A nanobody against Campylobacter jejuni Cj0374

The starting design was a 121-residue nanobody that sat against helices and an adjoining loop of Cj0374, a nucleotide-binding protein from Campylobacter jejuni. All structures were computer models, and effects on binding were predicted from them rather than measured.

Target sequence: MASEHSFDISAALDKQELKNAFEQAKKELDSRYDLKGIKCEIDLSEKESIFKLSSSSEGKLDVLKDIVISKLIKRGINPKAIKELSRESGAMFRLNLKANDAIDSENAKKINKVIKDSKLKVNSSIRGEEIRVAAKQIDDLQAVMKLVKELDLELNISFKNLK

Starting nanobody: EVQLLESGGGEVQPGGSLRLSCAASGFTFKGLVMSWYRQAPGKQREWVSTIVLSGVAIYAESVKGRFTISRDNAKNTLYLQMSSLRAEDTAVYYCAAILLNLGSGRINTYWGQGTLVTVKP

This is the structural model for those sequences.
Amino acid sequence: MASEHSFDISAALDKQELKNAFEQAKKELDSRYDLKGIKCEIDLSEKESIFKLSSSSEGKLDVLKDIVISKLIKRGINPKAIKELSRESGAMFRLNLKANDAIDSENAKKINKVIKDSKLKVNSSIRGEEIRVAAKQIDDLQAVMKLVKELDLELNISFKNLK
Amino acid sequence: EVQLLESGGGEVQPGGSLRLSCAASGFTFKGLVMSWYRQAPGKQREWVSTIVLSGVAIYAESVKGRFTISRDNAKNTLYLQMSSLRAEDTAVYYCAAILLNLGSGRINTYWGQGTLVTVKP
Repeated sequence: MASEHSFDISAALDKQELKNAFEQAKKELDSRYDLKGIKCEIDLSEKESIFKLSSSSEGKLDVLKDIVISKLIKRGINPKAIKELSRESGAMFRLNLKANDAIDSENAKKINKVIKDSKLKVNSSIRGEEIRVAAKQIDDLQAVMKLVKELDLELNISFKNLK
Repeated sequence: EVQLLESGGGEVQPGGSLRLSCAASGFTFKGLVMSWYRQAPGKQREWVSTIVLSGVAIYAESVKGRFTISRDNAKNTLYLQMSSLRAEDTAVYYCAAILLNLGSGRINTYWGQGTLVTVKP
């Protein structure tokens, strides 16, 4: 009987950690003296995983973005998974940031190709928004985990269901 | 652009040793997967050895115990120490690498032009 081990590669985001980062960002925003007298807002659409930033000062949008990104990093979320969705000018300047939460087909193919070309004794398969990796030796799975971490993808990669 | 340049090939007697090098140059990158392949006259290109960024090394059965792959990440250089060389090791040796461009975030596969190793009868 062959004993096989497996795990799943996921880009799913922990919604509670997004909310925690958001609350910490709002707390810092309220305490920043360099933003006194400037209308600034940070909101989170939890359903869409979109941070909605606004300010009466265009230059302050990047300050708000930096606040949000720093709190996401502290919560262990890869900042490269966060993309600018839109920037808008008007009476208020607005910036929407989308948190990527799925492995798209392009990234899945990239991951799969790198794993295959590594010659590690593993099998990988694309399963929806995740990738399953299986091997006879758990050390080979650990080598895949290290390799995938080094890809530096624009995703918040986690490894789940190690068996 | 990125270039892979092999060196260290040459003529050697059976039982001898050679050390191949592959220098990667161009923009700033990480070598995620670096490999040696070889192609003997009239044969298809075959895989020889691979080393991943963490240092895990894997070898084809035909070279296990005789060849050692290594890398110097600071110099972006891949090595193949070949010993106990045999006539069947005669081939053009190619460096191949999957590189992550740290500026653009792109991942691509690159090949060198090859270096000839001849094991004299």

Numbering runs sequentially along each chain, not by an antibody scheme. In the binder's CDR1, Lys30 formed a salt bridge with target Glu150, Leu32 leaned on the same glutamate, and Val33 touched target Ser118 and Leu147. In CDR2, Thr50, Leu53, Ser54, Val56 and Ile58 met target Ser118, Glu150, Lys146, Ala143 and Leu120, respectively. Framework Trp47 lay against target Lys119. In CDR3, Ile98 covered target Val114 and Asp117, and Ile107 reached target Lys110.

The first variant changed binder valine 33, which touched target Ser118 and Leu147, to isoleucine. Relative to the starting design, predicted association was essentially unaltered. The longer side chain added target Val114 and Asp117, but binder Thr50 and Ile107 lost contacts, perhaps offsetting the gain. The starting sequence remained the working design.

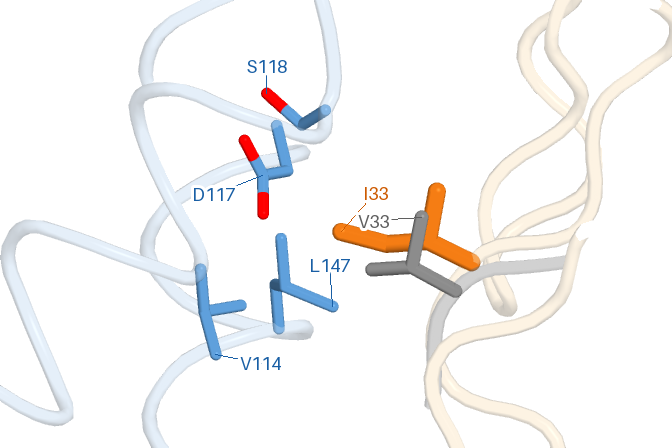
Valine 33 to isoleucine near target Val114, Asp117, Ser118 and Leu147, with the old side chain gray, the new one orange and target residues blue. Each close-up shows one of several predicted models, with close polar atoms joined by dashes; the discussion ignores those that don't recur across predictions.

Next, lysine 30 to serine was combined with asparagine 101 to serine. The lysine had paired with target Glu150, while the asparagine had no steady partner. Predicted binding probably went down. No reliable pose emerged, and this variant alone could not separate the two mutations.

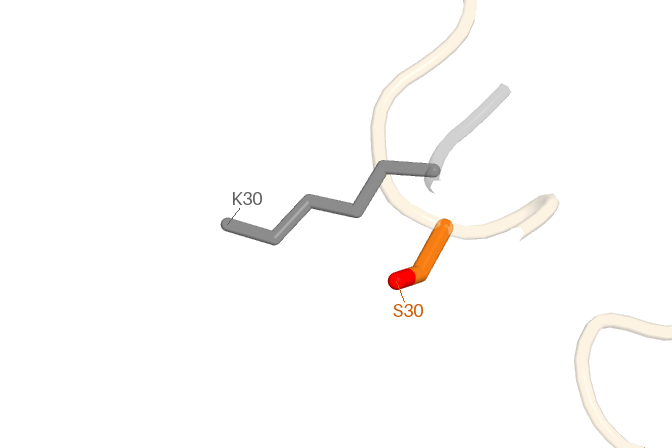
Lysine 30 to serine, with the earlier binder superposed on the new pose.

Threonine 50, which rested on target Ser118, was changed to aspartate. Computed binding was far worse than that of the working design. The pose was uncertain, but placing a charge where it would lose water may have been costly.

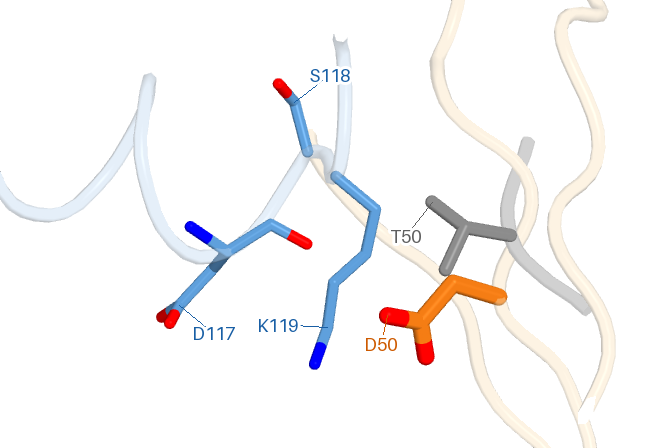
Threonine 50 to aspartate, with target Asp117, Ser118 and Lys119.

Valine 33, beside target Ser118 and Leu147, was then changed to tryptophan. This greatly weakened the predicted association. The binder could not be placed with confidence, and the indole was plausibly too large for the site.

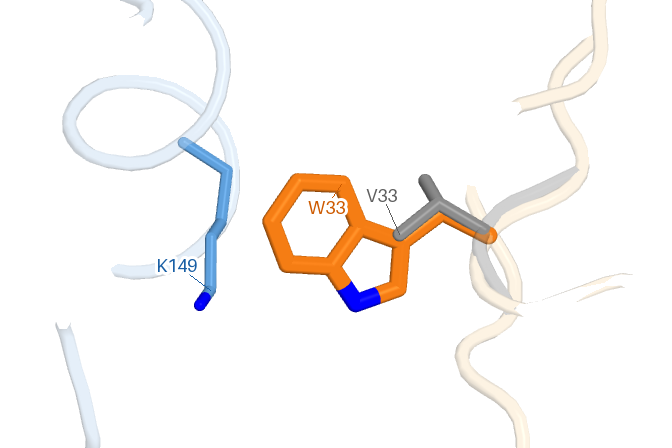
Valine 33 to tryptophan, with target Lys149 and the earlier binder superposed on the new pose.

Leucine 32 to isoleucine reshaped a side chain lying against target Glu150. Predicted binding stayed about level. Ile32 touched target Leu151 instead, and binder Lys30 traded its salt bridge for a hydrogen bond to the backbone of target Glu150. The two arrangements appeared comparable, and leucine was retained.

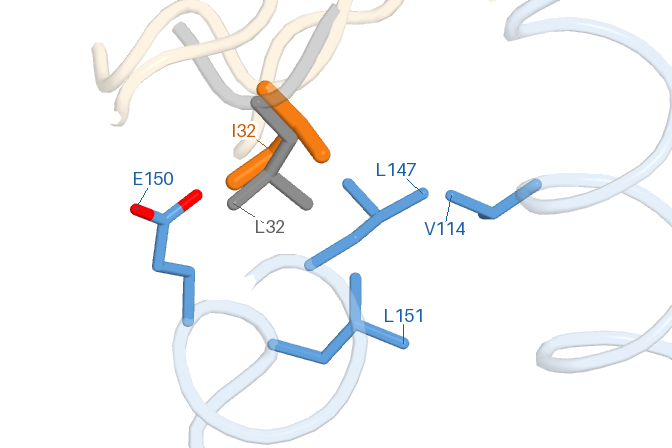
Leucine 32 to isoleucine, with target Val114, Leu147, Glu150 and Leu151.

Threonine 50, the neighbor of target Ser118, was next changed to tyrosine. Modelled binding was far poorer than that of the working design, with no dependable pose. Together with the aspartate result, this suggested a need for a small, uncharged side chain.

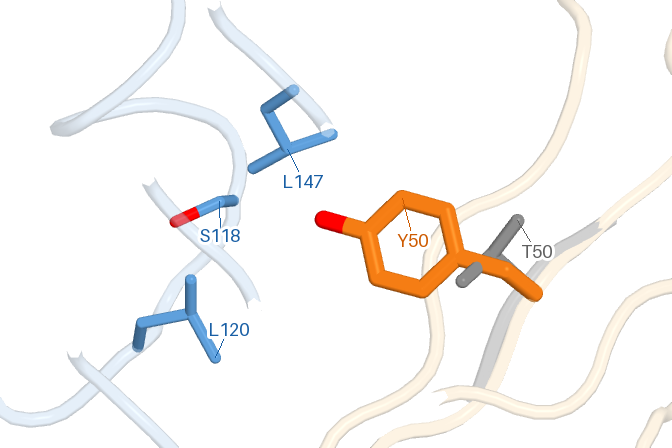
Threonine 50 to tyrosine, with target Ser118, Leu120 and Leu147 and the earlier binder superposed on the new pose.

Lysine 30, the salt-bridge partner of target Glu150, was changed to serine on its own. The mutation weakened the predicted association and left the pose unresolved. Serine presumably lacked the reach or charge to engage this acidic part of the target.

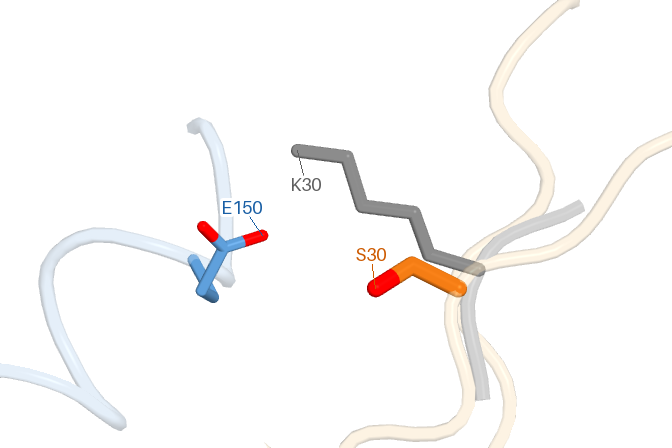
Lysine 30 to serine, with target Glu150.

Isoleucine 58, which lay on Leu120 in the target's loop, was changed to threonine. Predicted binding rose sharply, and the variant became the working design. Thr58 touched target Lys119, while binder Val52 and Val56 gained contacts with target Ser118 and Leu120, respectively. A smaller, more polar residue may have let CDR2 settle differently in this particular sequence.

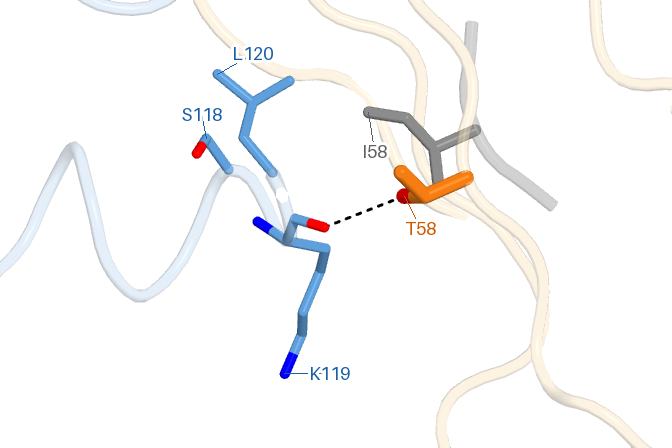
Isoleucine 58 to threonine, with target Ser118, Lys119 and Leu120.

Valine 52, now against target Ser118 and Leu120, was changed to leucine. Computed binding was better than that of the working design, and the mutation was kept. Leu52 had the same partners, so its extra carbon may simply have filled the space beside them more completely.

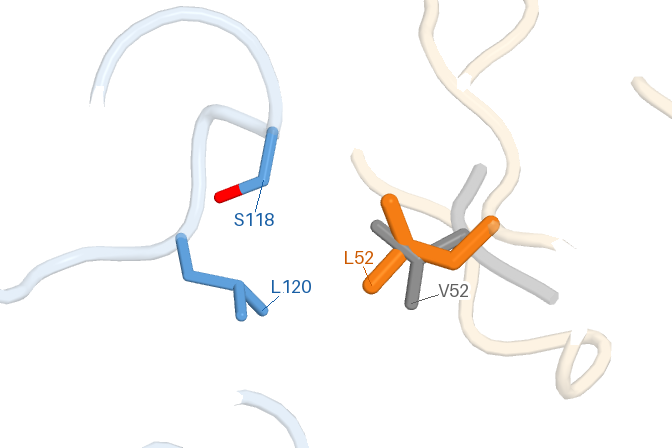
Valine 52 to leucine, with target Ser118 and Leu120.

Serine 54 to glutamine lengthened a residue touching target Lys146. It did not appreciably alter the predicted association and was set aside. Gln54 kept that contact and hydrogen-bonded to the backbone of target Ala143, while binder Lys30 lost its salt bridge. The new bond may have done little more than replace one to water.

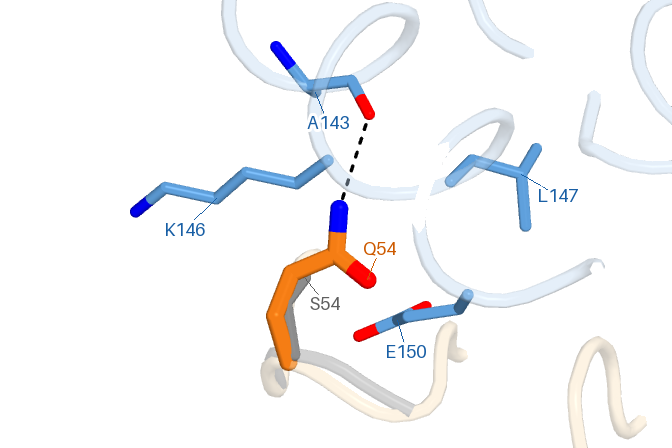
Serine 54 to glutamine, with target Ala143, Lys146, Leu147 and Glu150.

Glycine 31 to lysine was paired with valine 33 to isoleucine. The glycine had no steady partner, and the valine touched target Ser118. Predicted binding went up slightly, and both mutations were carried forward. Lys31 made no lasting contact, whereas Ile33 met target Val114, Asp117, Ser118 and Leu147. In the binder's CDR3, Leu100 reached target Leu151, Ile107 reached target Lys113, and the Gly105 backbone hydrogen-bonded to target Lys110. The broader interface may explain the gain, but neither mutation could be credited alone.

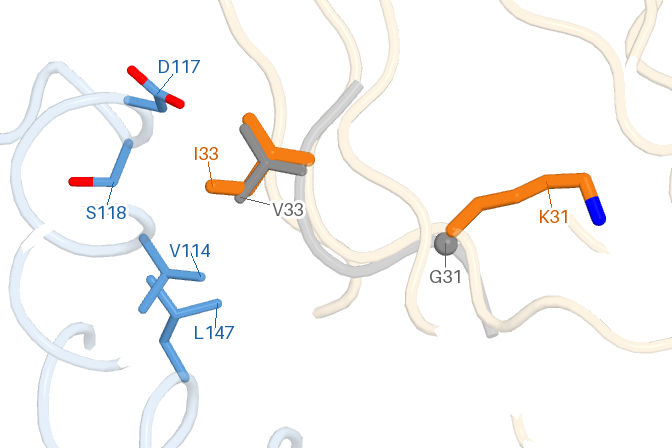
Valine 33 to isoleucine and glycine 31 to lysine, with target Val114, Asp117, Ser118 and Leu147.

Another variant joined lysine 30 to asparagine with isoleucine 33 to valine. The lysine had been bonded to the backbone of target Glu150, and the isoleucine had spanned target Val114, Asp117, Ser118 and Leu147. Modelled binding was far worse than that of the working design, and no trustworthy pose was found. Since valine had been tolerated earlier, losing the lysine seemed the likelier cause, though this was not isolated.

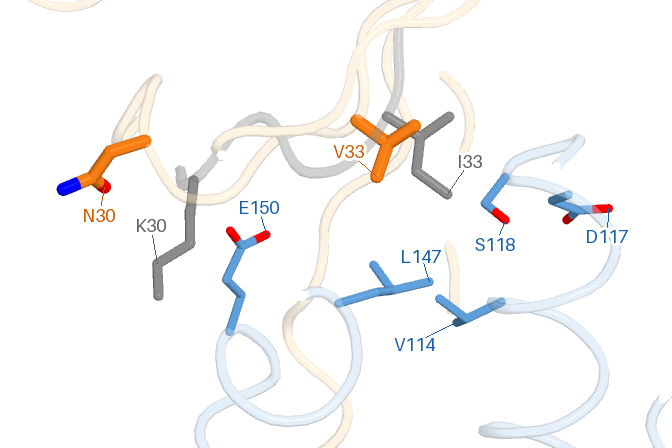
Isoleucine 33 to valine and lysine 30 to asparagine, with target Val114, Asp117, Ser118, Leu147 and Edge residue Glu150.

Isoleucine 33 to histidine, at that same patch, was combined with threonine 58 to lysine, beside target Lys119. Together they greatly weakened the predicted association. Without a reliable pose, a polar ring in a largely nonpolar site and repulsion between lysines both remained possible explanations.

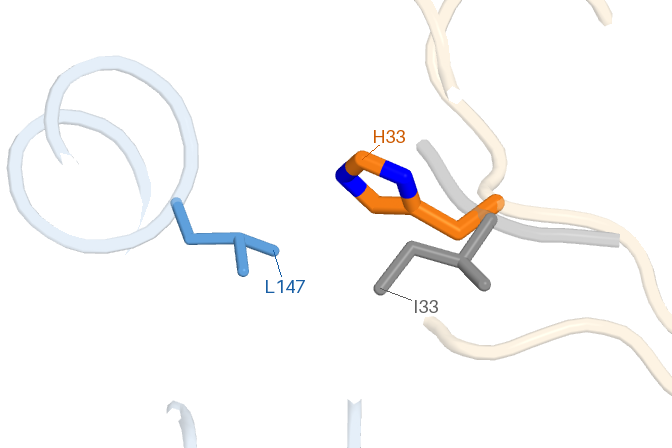
Isoleucine 33 to histidine, with target Leu147 and the earlier binder superposed on the new pose.

Threonine 58, touching target Lys119, was returned to isoleucine. Predicted binding stayed put, and threonine was retained. Ile58 touched both Lys119 and Leu120 of the target. Threonine's earlier advantage apparently depended on the surrounding sequence, which had since changed at positions 31, 33 and 52.

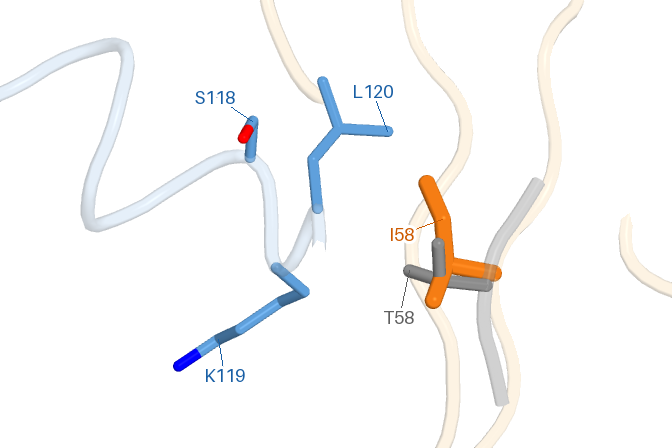
Threonine 58 to isoleucine, with target Ser118, Lys119 and Leu120.

Isoleucine 107, which contacted target Lys110, Lys113 and Leu151, was shortened to valine. Computed binding was worse than that of the working design. Val107 kept only target Lys110, binder Leu100 left target Leu151, and binder Gly105 and Thr109 lost their hydrogen bonds to target Lys110 and Lys113. The extra carbon of isoleucine probably helped hold CDR3 against the helices.

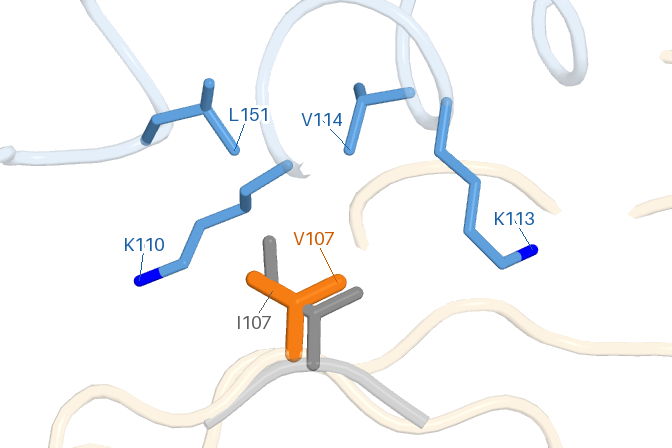
Isoleucine 107 to valine, with target Lys110, Lys113, Val114 and Leu151.

Threonine 58, still beside target Lys119, was changed to arginine. This left the predicted association about the same and was not adopted. Arg58 lay along target Lys119 and Leu120 and formed a salt bridge with target Asp140. Exposed ion pairs compete with water, which may explain why this one brought no clear benefit.

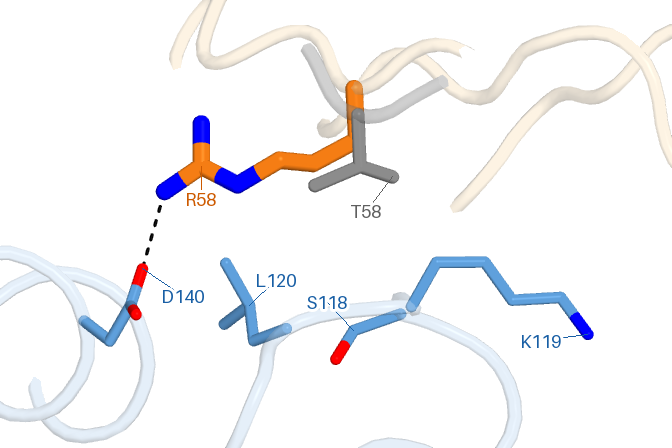
Threonine 58 to arginine, with target Ser118, Lys119, Leu120 and Asp140.

Leucine 52, resting on target Ser118 and Leu120, was returned to valine. Predicted binding fell steeply. Val52 kept both partners and added target Leu147, but binder Lys30 and Leu32 lost their contacts with target Glu150, and Ile33 lost target Leu147. The shorter side chain may have drawn CDR2 inward at the expense of CDR1.

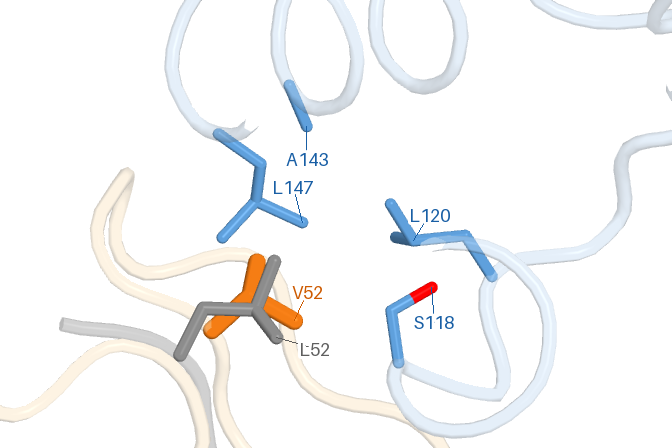
Leucine 52 to valine, with target Ser118, Leu120, Ala143 and Leu147.

Lysine 30, hydrogen-bonded to the backbone of target Glu150, was changed to histidine. Modelled binding was worse than that of the working design. His30 only grazed that glutamate, and binder Ile107 lost target Lys113 and Leu151. A shorter, mostly neutral ring seemed a poor substitute for a flexible amine.

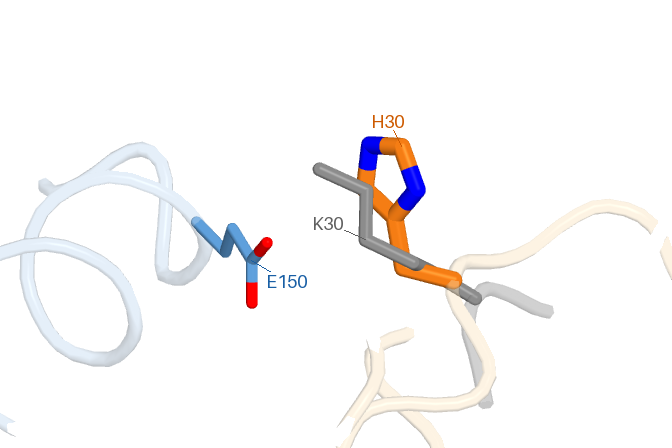
Lysine 30 to histidine, with target Glu150.

Valine 56, in marginal contact with target Leu120 and Ala143, was changed to isoleucine. Predicted association was essentially unaltered, so valine stayed. Ile56 rested on target Ala143, a contact apparently too minor to matter.

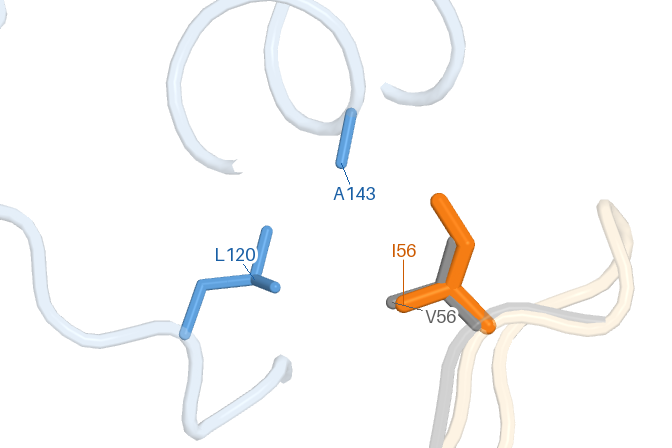
Valine 56 to isoleucine, with target Leu120 and Ala143.

The best design overall carried glycine 31 to lysine, valine 33 to isoleucine, valine 52 to leucine and isoleucine 58 to threonine. It was predicted to bind far better than the starting design, with moderate confidence in the modelled interface.

Final nanobody: EVQLLESGGGEVQPGGSLRLSCAASGFTFKKLIMSWYRQAPGKQREWVSTILLSGVATYAESVKGRFTISRDNAKNTLYLQMSSLRAEDTAVYYCAAILLNLGSGRINTYWGQGTLVTVKP

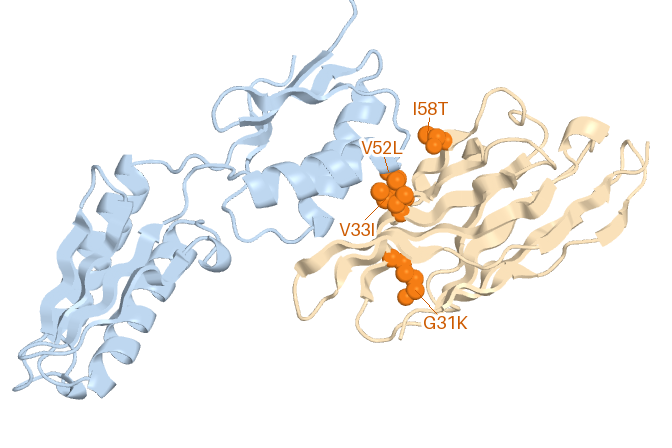
The whole final complex, with the target pale blue, the binder pale orange and side chains that differ from the start as orange spheres.

For this target, the predictions favored aliphatic side chains of closely matched size: leucine at binder position 52 against target Ser118 and Leu120, isoleucine at 107 against target Lys110, Lys113 and Leu151, and isoleucine or valine at 33 near target Ser118 and Leu147. They also favored lysine at 30, within reach of target Glu150 though not necessarily in a salt bridge, and a small, neutral threonine at 50. Threonine at 58 helped greatly at first, but isoleucine and arginine matched it in the later sequence. Positions 32, 54 and 56 tolerated the replacements tried, and extra polar bonds from 54 or 58 brought no clear gain. The predictions argued against tryptophan at 33, aspartate or tyrosine at 50, shorter replacements for Lys30, and trimming position 52 or 107 to valine.